# Designing a minibinder for YabP

A phenylalanine sits on a strand of the Bacillaceae sporulation protein YabP, with acidic side chains nearby and leucines on another strand. An 88-residue minibinder meets this site with two helices. All structures and outcomes here are model predictions, not experimental results.

Target sequence: MKDTLKVEKEIATGTHDIKIKNRKEIEVTGVKEIDSFDQEEFLLQTVMGYVIVRGEKLQLKTLNVQDGLVIIHGKIDDFSYMDDTQPESAKSLFSKLFK

Starting binder: SEEEKREELLEEFKKKRREMIQELFEVINKVEDPEAKAFYFDVFTEFHRDFKAAERMVEAGIEEGEEIFESTLEAAEEFVEIIKEYIQ

Backbone model:
């Protein structure tokens, strides 16, 4: 019984999906960490790599750390994967370009 | 080993941060006044940043990281109580 629960949880946190609703809400699953965030940018570590969400007036709408679920509300401008860089390198690059 | 102790401490801190961040998020979402809620989420963002900075210090072997993490956790716990009183 507990072993079955472990498998289901691991599968749930290992599945990564993106849903964007009306450019005003983005749901991200498979989130391992919220690396950083503010009203213009979220940097998420997911099971499939780092993801950056950019926009305006971005706010966490839902956070479930147990299930790896993050829902962000606000004006969604951009969503991209950062496959070719280390997390610190990607964040440093963005900081230099936008600060 | 020193490295093993550091890794164990870091994992403990990450767990505490995740739990605290979850609790903060839930309490702030109960705030009905949009202006107050926005302010509390600004503070929430600062706590997350401070936790992550302290964790990076611990990971790098910087001695002050542990104390800074514990201070941040205590402050976050007090903030939860402040918000709970505001909601009532």
């Amino acid at each position: 019984m507990k072993d079955t629960l472990k498998v289901e949880k691991e599968i749930a946190t290992g599945t990564h999906d993106i849903k964007i609703k009306n450019r005003k809400e983005i749901e991200v699953t498979g989130v391992k960490e919220i690396d950083s965030f503010d009203q213009e940018e979220f940097l998420l570590q997911t099971v499939m790599g780092y993801v950056i969400v950019r926009g305006e007036k971005l706010q966490l709408k839902t956070l479930n750390v147990q299930d790896g679920l993050v829902i962000i509300h606000g004006k969604i401008d951009d969503f991209s994967y950062m496959d070719d860089t280390q997390p610190e390198s990607a964040k440093s690059l963005f900081s230099k370009l936008f600060k | 080993s020193e490295e093993e102790k550091r890794e164990e401490l870091l994992e403990e801190f990450k767990k505490k941060r995740r739990e605290m961040i979850q609790e903060l998020f839930e309490v702030i979402n109960k705030v009905e006044d949009p202006e107050a809620k926005a302010f509390y989420f600004d503070v929430f963002t600062e706590f997350h940043r401070d936790f992550k900075a302290a964790e990076r210090m611990v990971e790098a072997g910087i001695e002050e990281g542990e104390e800074i993490f514990e201070s941040t956790l205590e402050a976050a716990e007090e903030f939860v109580e402040i918000i709970k009183e505001y909601i009532q």

Each design edits the best design so far, initially the starting binder, and is compared with it. Edited residues always belong to the binder.

1. Problem: In helix 2, F41 grazes target L60 and T45 rests on target F37. Estimate whether F41M+T45F improves, impairs or maintains binding. Solution: It likely impairs binding. Both new side chains keep the same partners, so the contacts do not explain the decline, and neither edit can be blamed alone.

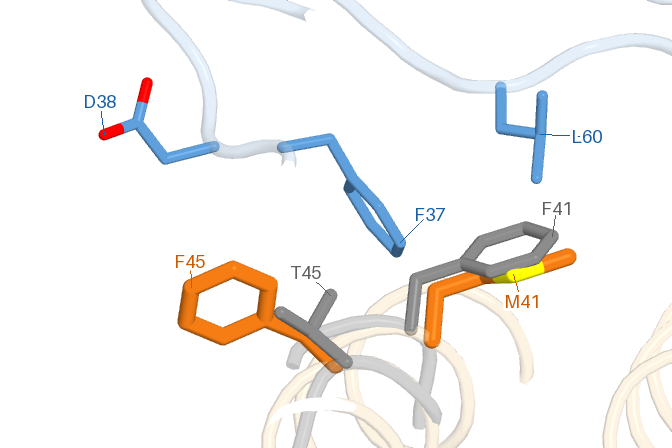
F41M+T45F near target F37, D38 and L60, with old side chains gray, new ones orange and target residues blue. Dashes in these pictures mark polar contacts in a single prediction; the text goes by what most predictions agree on, which may be fewer bonds.

2. Problem: K52 in helix 2 forms a salt bridge with target E33 and lies against target D35. After K52N, is the binder predicted to bind more or less avidly? Solution: Much less avidly, it seems. The model cannot place the binder reliably. Short, neutral asparagine probably lacks the reach and charge that suit this acidic pair.

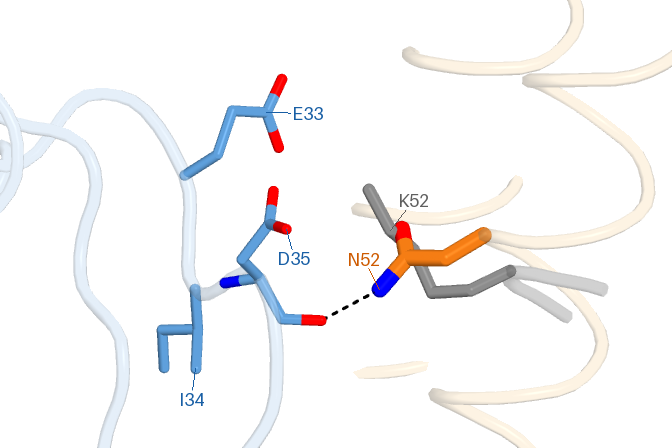
K52N beside target E33, I34 and D35.

3. Problem: F25 in helix 1 covers target L60, K61, T62 and L63. F25L: keep or toss, binding-wise? Solution: Either, as predicted binding is about the same; F25 stays. Leucine retains all but K61, suggesting that a smaller hydrophobic side chain suffices. Binder Q22 loses its hydrogen bond to target L63, while binder N29 gains one to the target K61 backbone, and helix 1 adds some packing.

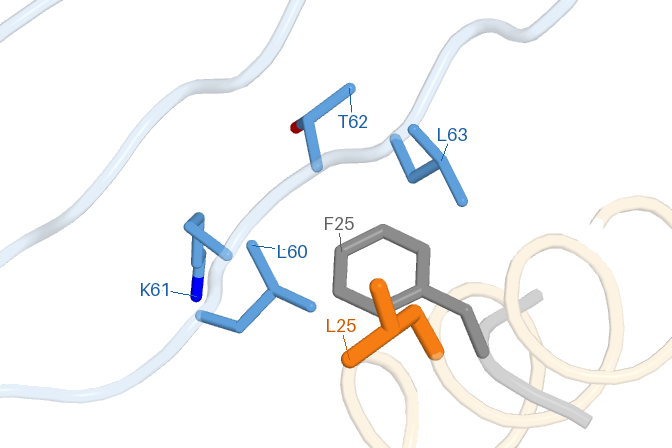
F25L against target L60 through L63.

4. Problem: I21 in helix 1 only brushes target L63. Estimate whether I21W improves, impairs or maintains binding. Solution: It likely impairs binding severely. No dependable arrangement of the complex emerges. A light contact need not mean spare room, and the large indole ring may crowd the interface.

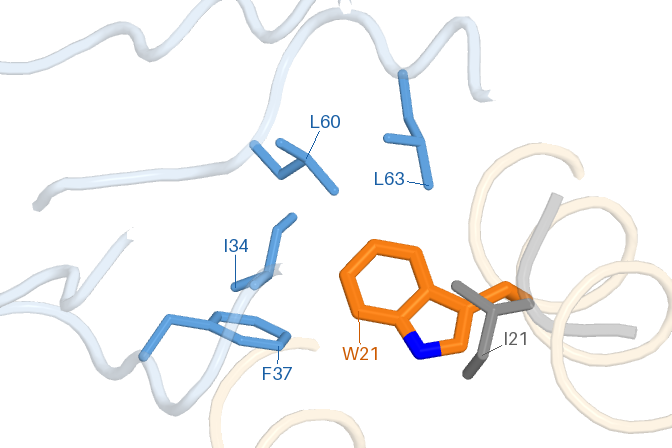
I21W near target I34, F37, L60 and L63.

5. Problem: Binder F25 lies along target L60 through L63, and binder K52 pairs with target E33. After F25K+K52G, is binding expected to be more or less avid? Solution: Far less avid, it seems, and the binder's position becomes uncertain. One edit puts a charge against leucines and the other removes a salt bridge, so either could be responsible.

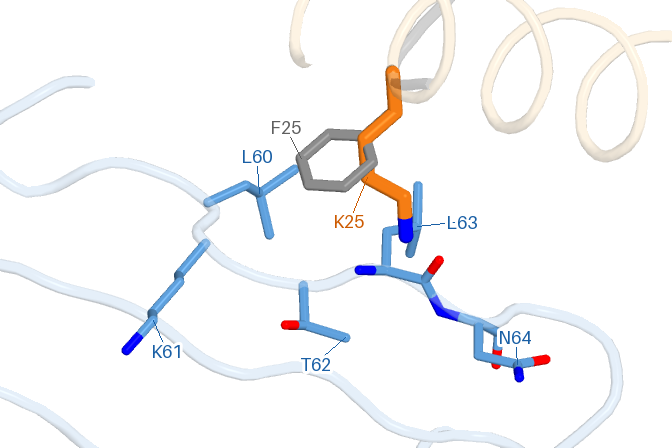
F25K, overlaid on the earlier design's pose, with target L60 through N64.

6. Problem: The same binder residues, F25 on the target's leucine strand and K52 at its acidic pair, change again. F25Y+K52L: keep or toss? Solution: Toss; predicted binding worsens sharply, with no trustworthy placement. Losing the positive charge at 52 may be enough, as K52N suggests, so tyrosine cannot be judged separately.

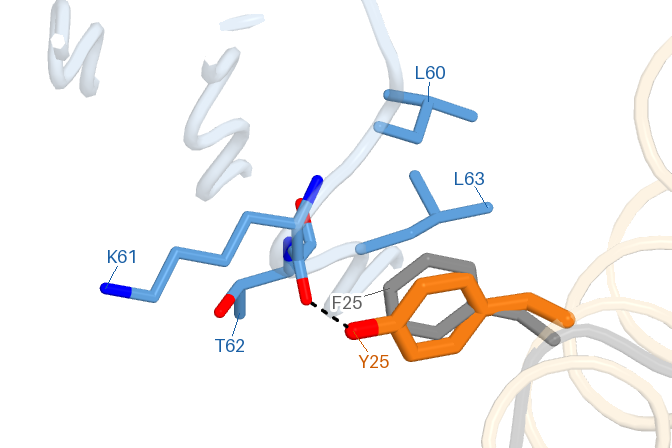
F25Y beside target L60 through L63.

7. Problem: In helix 2, T45 touches target F37, while H48 hydrogen-bonds to the target I34 backbone and packs against target I34, D35 and F37. Estimate whether T45G+H48N improves, impairs or maintains binding. Solution: It likely improves binding greatly, and this becomes the best design so far. N48 bonds to the backbone of both target I34 and D35 and still meets F37, which G45 only skims. Binder F41 now packs against target Q59 and L60, and binder R49 against target S36. Smaller side chains may let the helix settle closer, though the credit belongs to the pair.

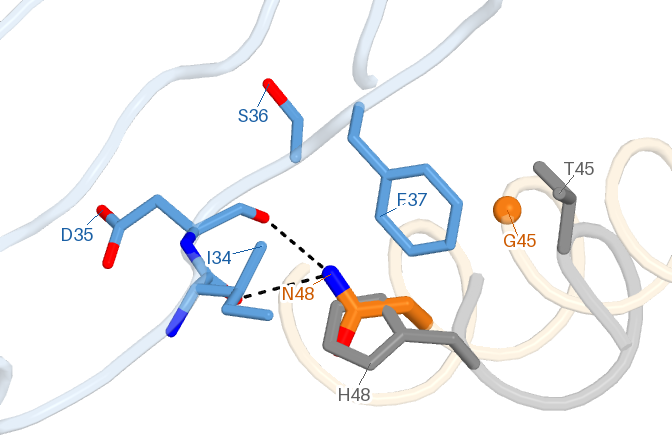
T45G+H48N along target I34, D35, S36 and F37.

8. Problem: In helix 1, Q22 hydrogen-bonds to the backbone of target L63 and V65, and F25 covers target L60 through L63. After Q22T+F25W, is binding expected to be more or less avid? Solution: Much less avid, it seems. The model finds no convincing fit. Threonine may be too short to reach the backbone, or tryptophan too bulky; the effects cannot be separated.

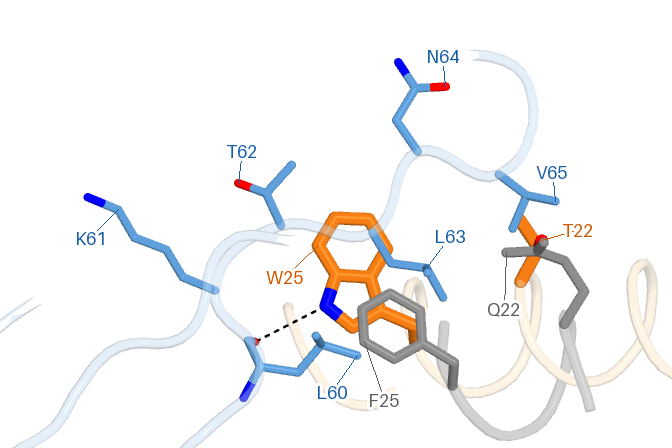
Q22T+F25W along target L60 through V65.

9. Problem: E55 in helix 2 has no lasting contact with the target. E55R: keep or toss? Solution: Toss; predicted binding falls steeply, and the docking becomes unreliable. A positive charge might seem suited to target E33 and D35, and the contacts offer no explanation for the loss.

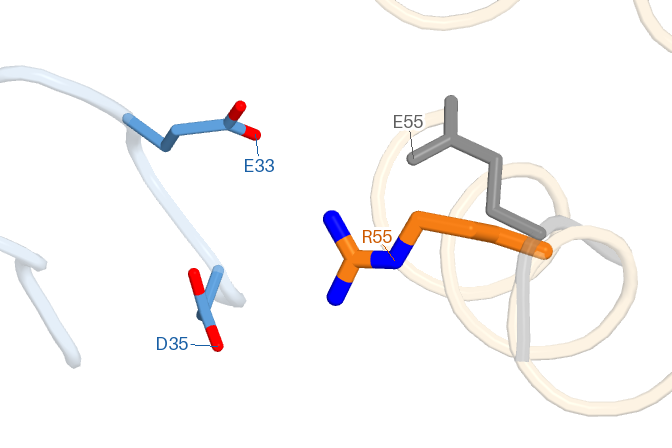
E55R, overlaid on the earlier design's pose, with target E33 and D35.

10. Problem: A38 in helix 2 lightly touches target Q59. Estimate whether A38L improves, impairs or maintains binding. Solution: It likely impairs binding. Leucine packs against target Q39 and Q59 and binder F41 gains contacts, but binder R56 leaves target F98. Extra bulk between the polar glutamines may shift the helix unfavorably.

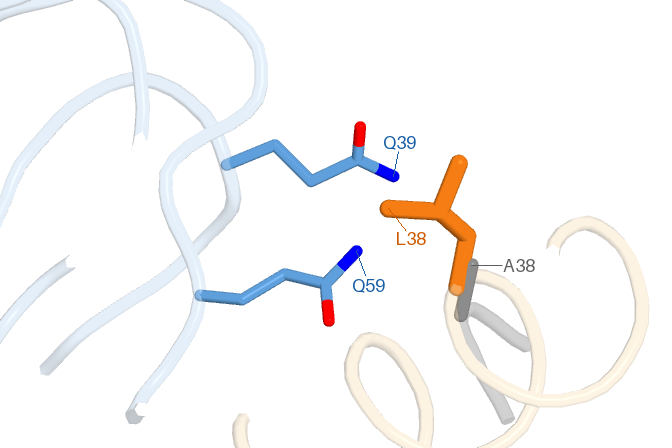
A38L near target Q39 and Q59.

11. Problem: R18 in helix 1 forms a salt bridge with target E33, and F44 in helix 2 spans target F37 and L60. After R18K+F44L, is binding expected to be more or less avid? Solution: Far less avid, it seems. K18 preserves the salt bridge, but L44 and binder F41 both lose target L60. Thinner hydrophobic packing is a plausible cause, although neither edit is tested alone.

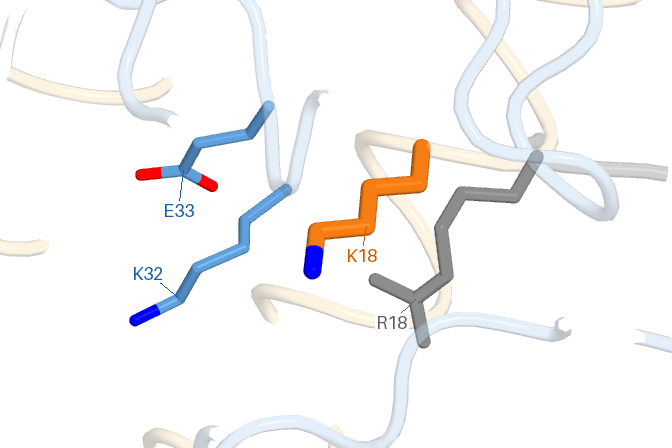
R18K beside target K32 and E33.

12. Problem: Binder Q22 makes hydrogen bonds to the backbone of target L63 and V65. Q22N: keep or toss? Solution: Toss; predicted binding worsens greatly. N22 merely grazes both residues, and binder N48 loses its bond to target I34. The amide is the same but sits one carbon closer to the helix, so reach appears to matter, which also fits design 8.

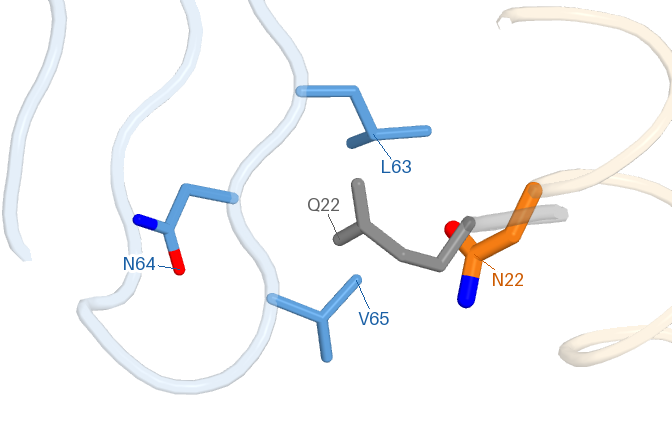
Q22N near target L63, N64 and V65.

13. Problem: R49 in helix 2 touches target S36 and L97 and hydrogen-bonds to the target F37 backbone. Estimate whether R49K improves, impairs or maintains binding. Solution: It likely improves binding, and R49K joins the best design so far. Lysine keeps only the S36 contact, and binder R56 parts from target F98. These losses do not explain the gain.

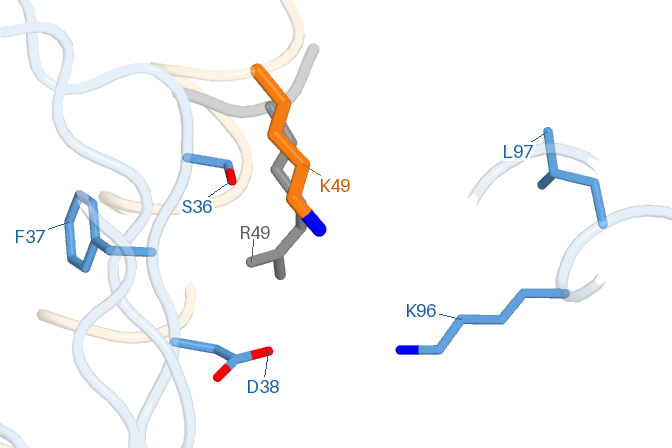
R49K with target S36, F37, D38, K96 and L97.

14. Problem: Binder A38 skims target Q39 and Q59, while binder F44 rests on target F37 and L60. After A38E+F44L, is binding expected to be more or less avid? Solution: Much less avid, it seems, with the binder's location left in doubt. F44L again accompanies a large drop, hinting that the ring matters, but the new glutamate could contribute.

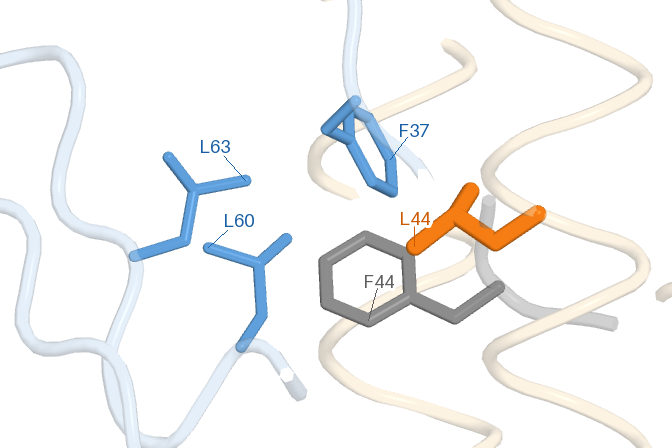
F44L near target F37, L60 and L63.

15. Problem: D42 in helix 2 touches and hydrogen-bonds to target Q39. D42W: keep or toss? Solution: Toss; predicted binding drops sharply, and the model settles on no reliable complex. Tryptophan probably suits this polar loop residue poorly, replacing a compact hydrogen-bond acceptor with a bulky ring.

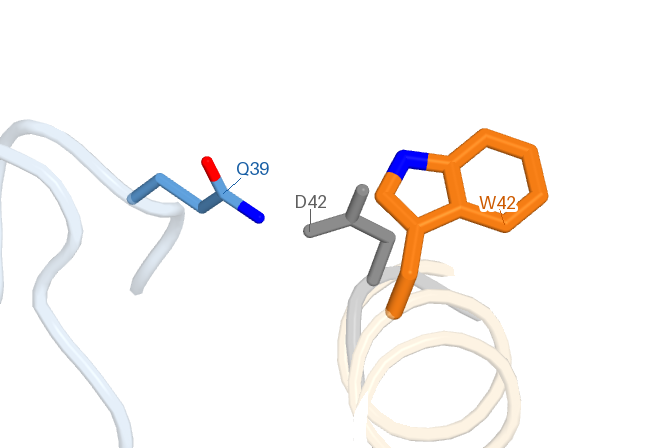
D42W beside target Q39.

16. Problem: Binder A38 sits at the fringe of target Q39 and Q59. Estimate whether A38E alone improves, impairs or maintains binding. Solution: It likely impairs binding, despite new packing and a hydrogen bond with target Q39. Leucine also fares worse than alanine, so a small side chain seems preferred. The drop is milder than in design 14, suggesting that F44L adds harm there.

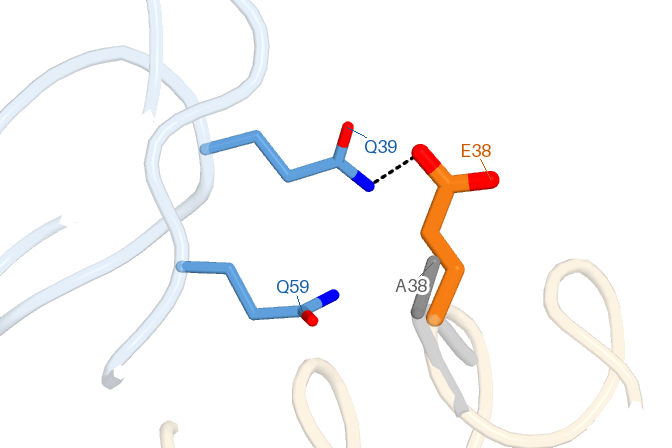
A38E near target Q39 and Q59.

17. Problem: Binder K37 in helix 2 leans on target Q59. After K37V, is binding expected to be more or less avid? Solution: Far less avid, it seems. Valine hardly reaches Q59, and binder K49 loses target S36. The short, branched side chain may both miss its partner and suit the helix less well.

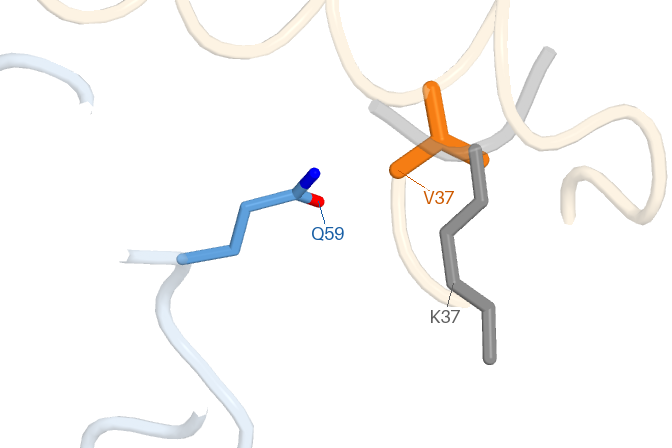
K37V beside target Q59.

18. Problem: Binder K52 now forms salt bridges with both target E33 and D35. K52R: keep or toss? Solution: Keep; predicted binding improves, making this the best design so far. Arginine packs against E33 and retains the bridge to D35, while binder I21 gains packing on target L63. Unlike asparagine, glycine and leucine, it preserves the positive charge, and its flat guanidinium group may fit the acidic pair better than lysine does.

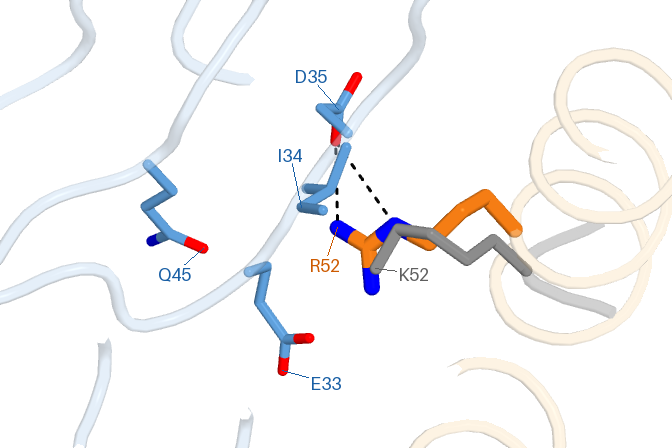
K52R with target E33, I34, D35 and Q45.

19. Problem: G45 in helix 2 makes only faint contact with target F37. Estimate whether G45F improves, impairs or maintains binding. Solution: It likely impairs binding severely, leaving no credible placement. A ring here probably holds the helix away from F37, consistent with the direction of designs 1 and 7.

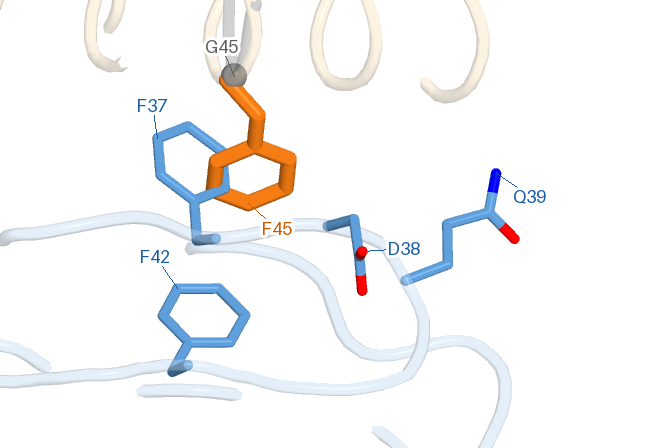
G45F, overlaid on the earlier design's pose, with target F37, D38, Q39 and F42.

The best design overall is design 18, carrying T45G+H48N+R49K+K52R. Its predicted binding is far better than the starting binder's, and its interface is modelled with confidence.

Final binder: SEEEKREELLEEFKKKRREMIQELFEVINKVEDPEAKAFYFDVFGEFNKDFRAAERMVEAGIEEGEEIFESTLEAAEEFVEIIKEYIQ

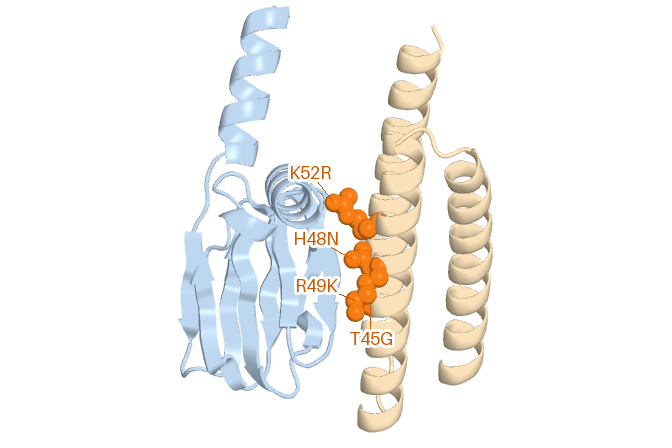
The final complex, with the target pale blue, the binder pale orange and side chains that differ from the start as orange spheres.

What does this target want? Over its F37, L60 and L63, the predictions favor hydrophobic cover from binder I21, F25, F41 and F44, with leucine tolerated at 25. They favor side-chain amides that reach the target backbone: glutamine at binder 22 for L63 and V65, and asparagine at 48, tested together with glycine at 45, for I34 and D35.

At the target's acidic E33 and D35, they favor long, positive side chains, supplied by binder R17, R18 and R52. Around the edges, they favor binder K37 at target Q59, binder D42 at target Q39 and binder K49 at target S36.

The predictions disfavor bulk at binder 21, 38, 42 and 45, shorter side chains at 22 and 37, a neutral residue at 52, arginine at 55 and probably leucine at 44. Added contacts alone do not guarantee better predicted binding.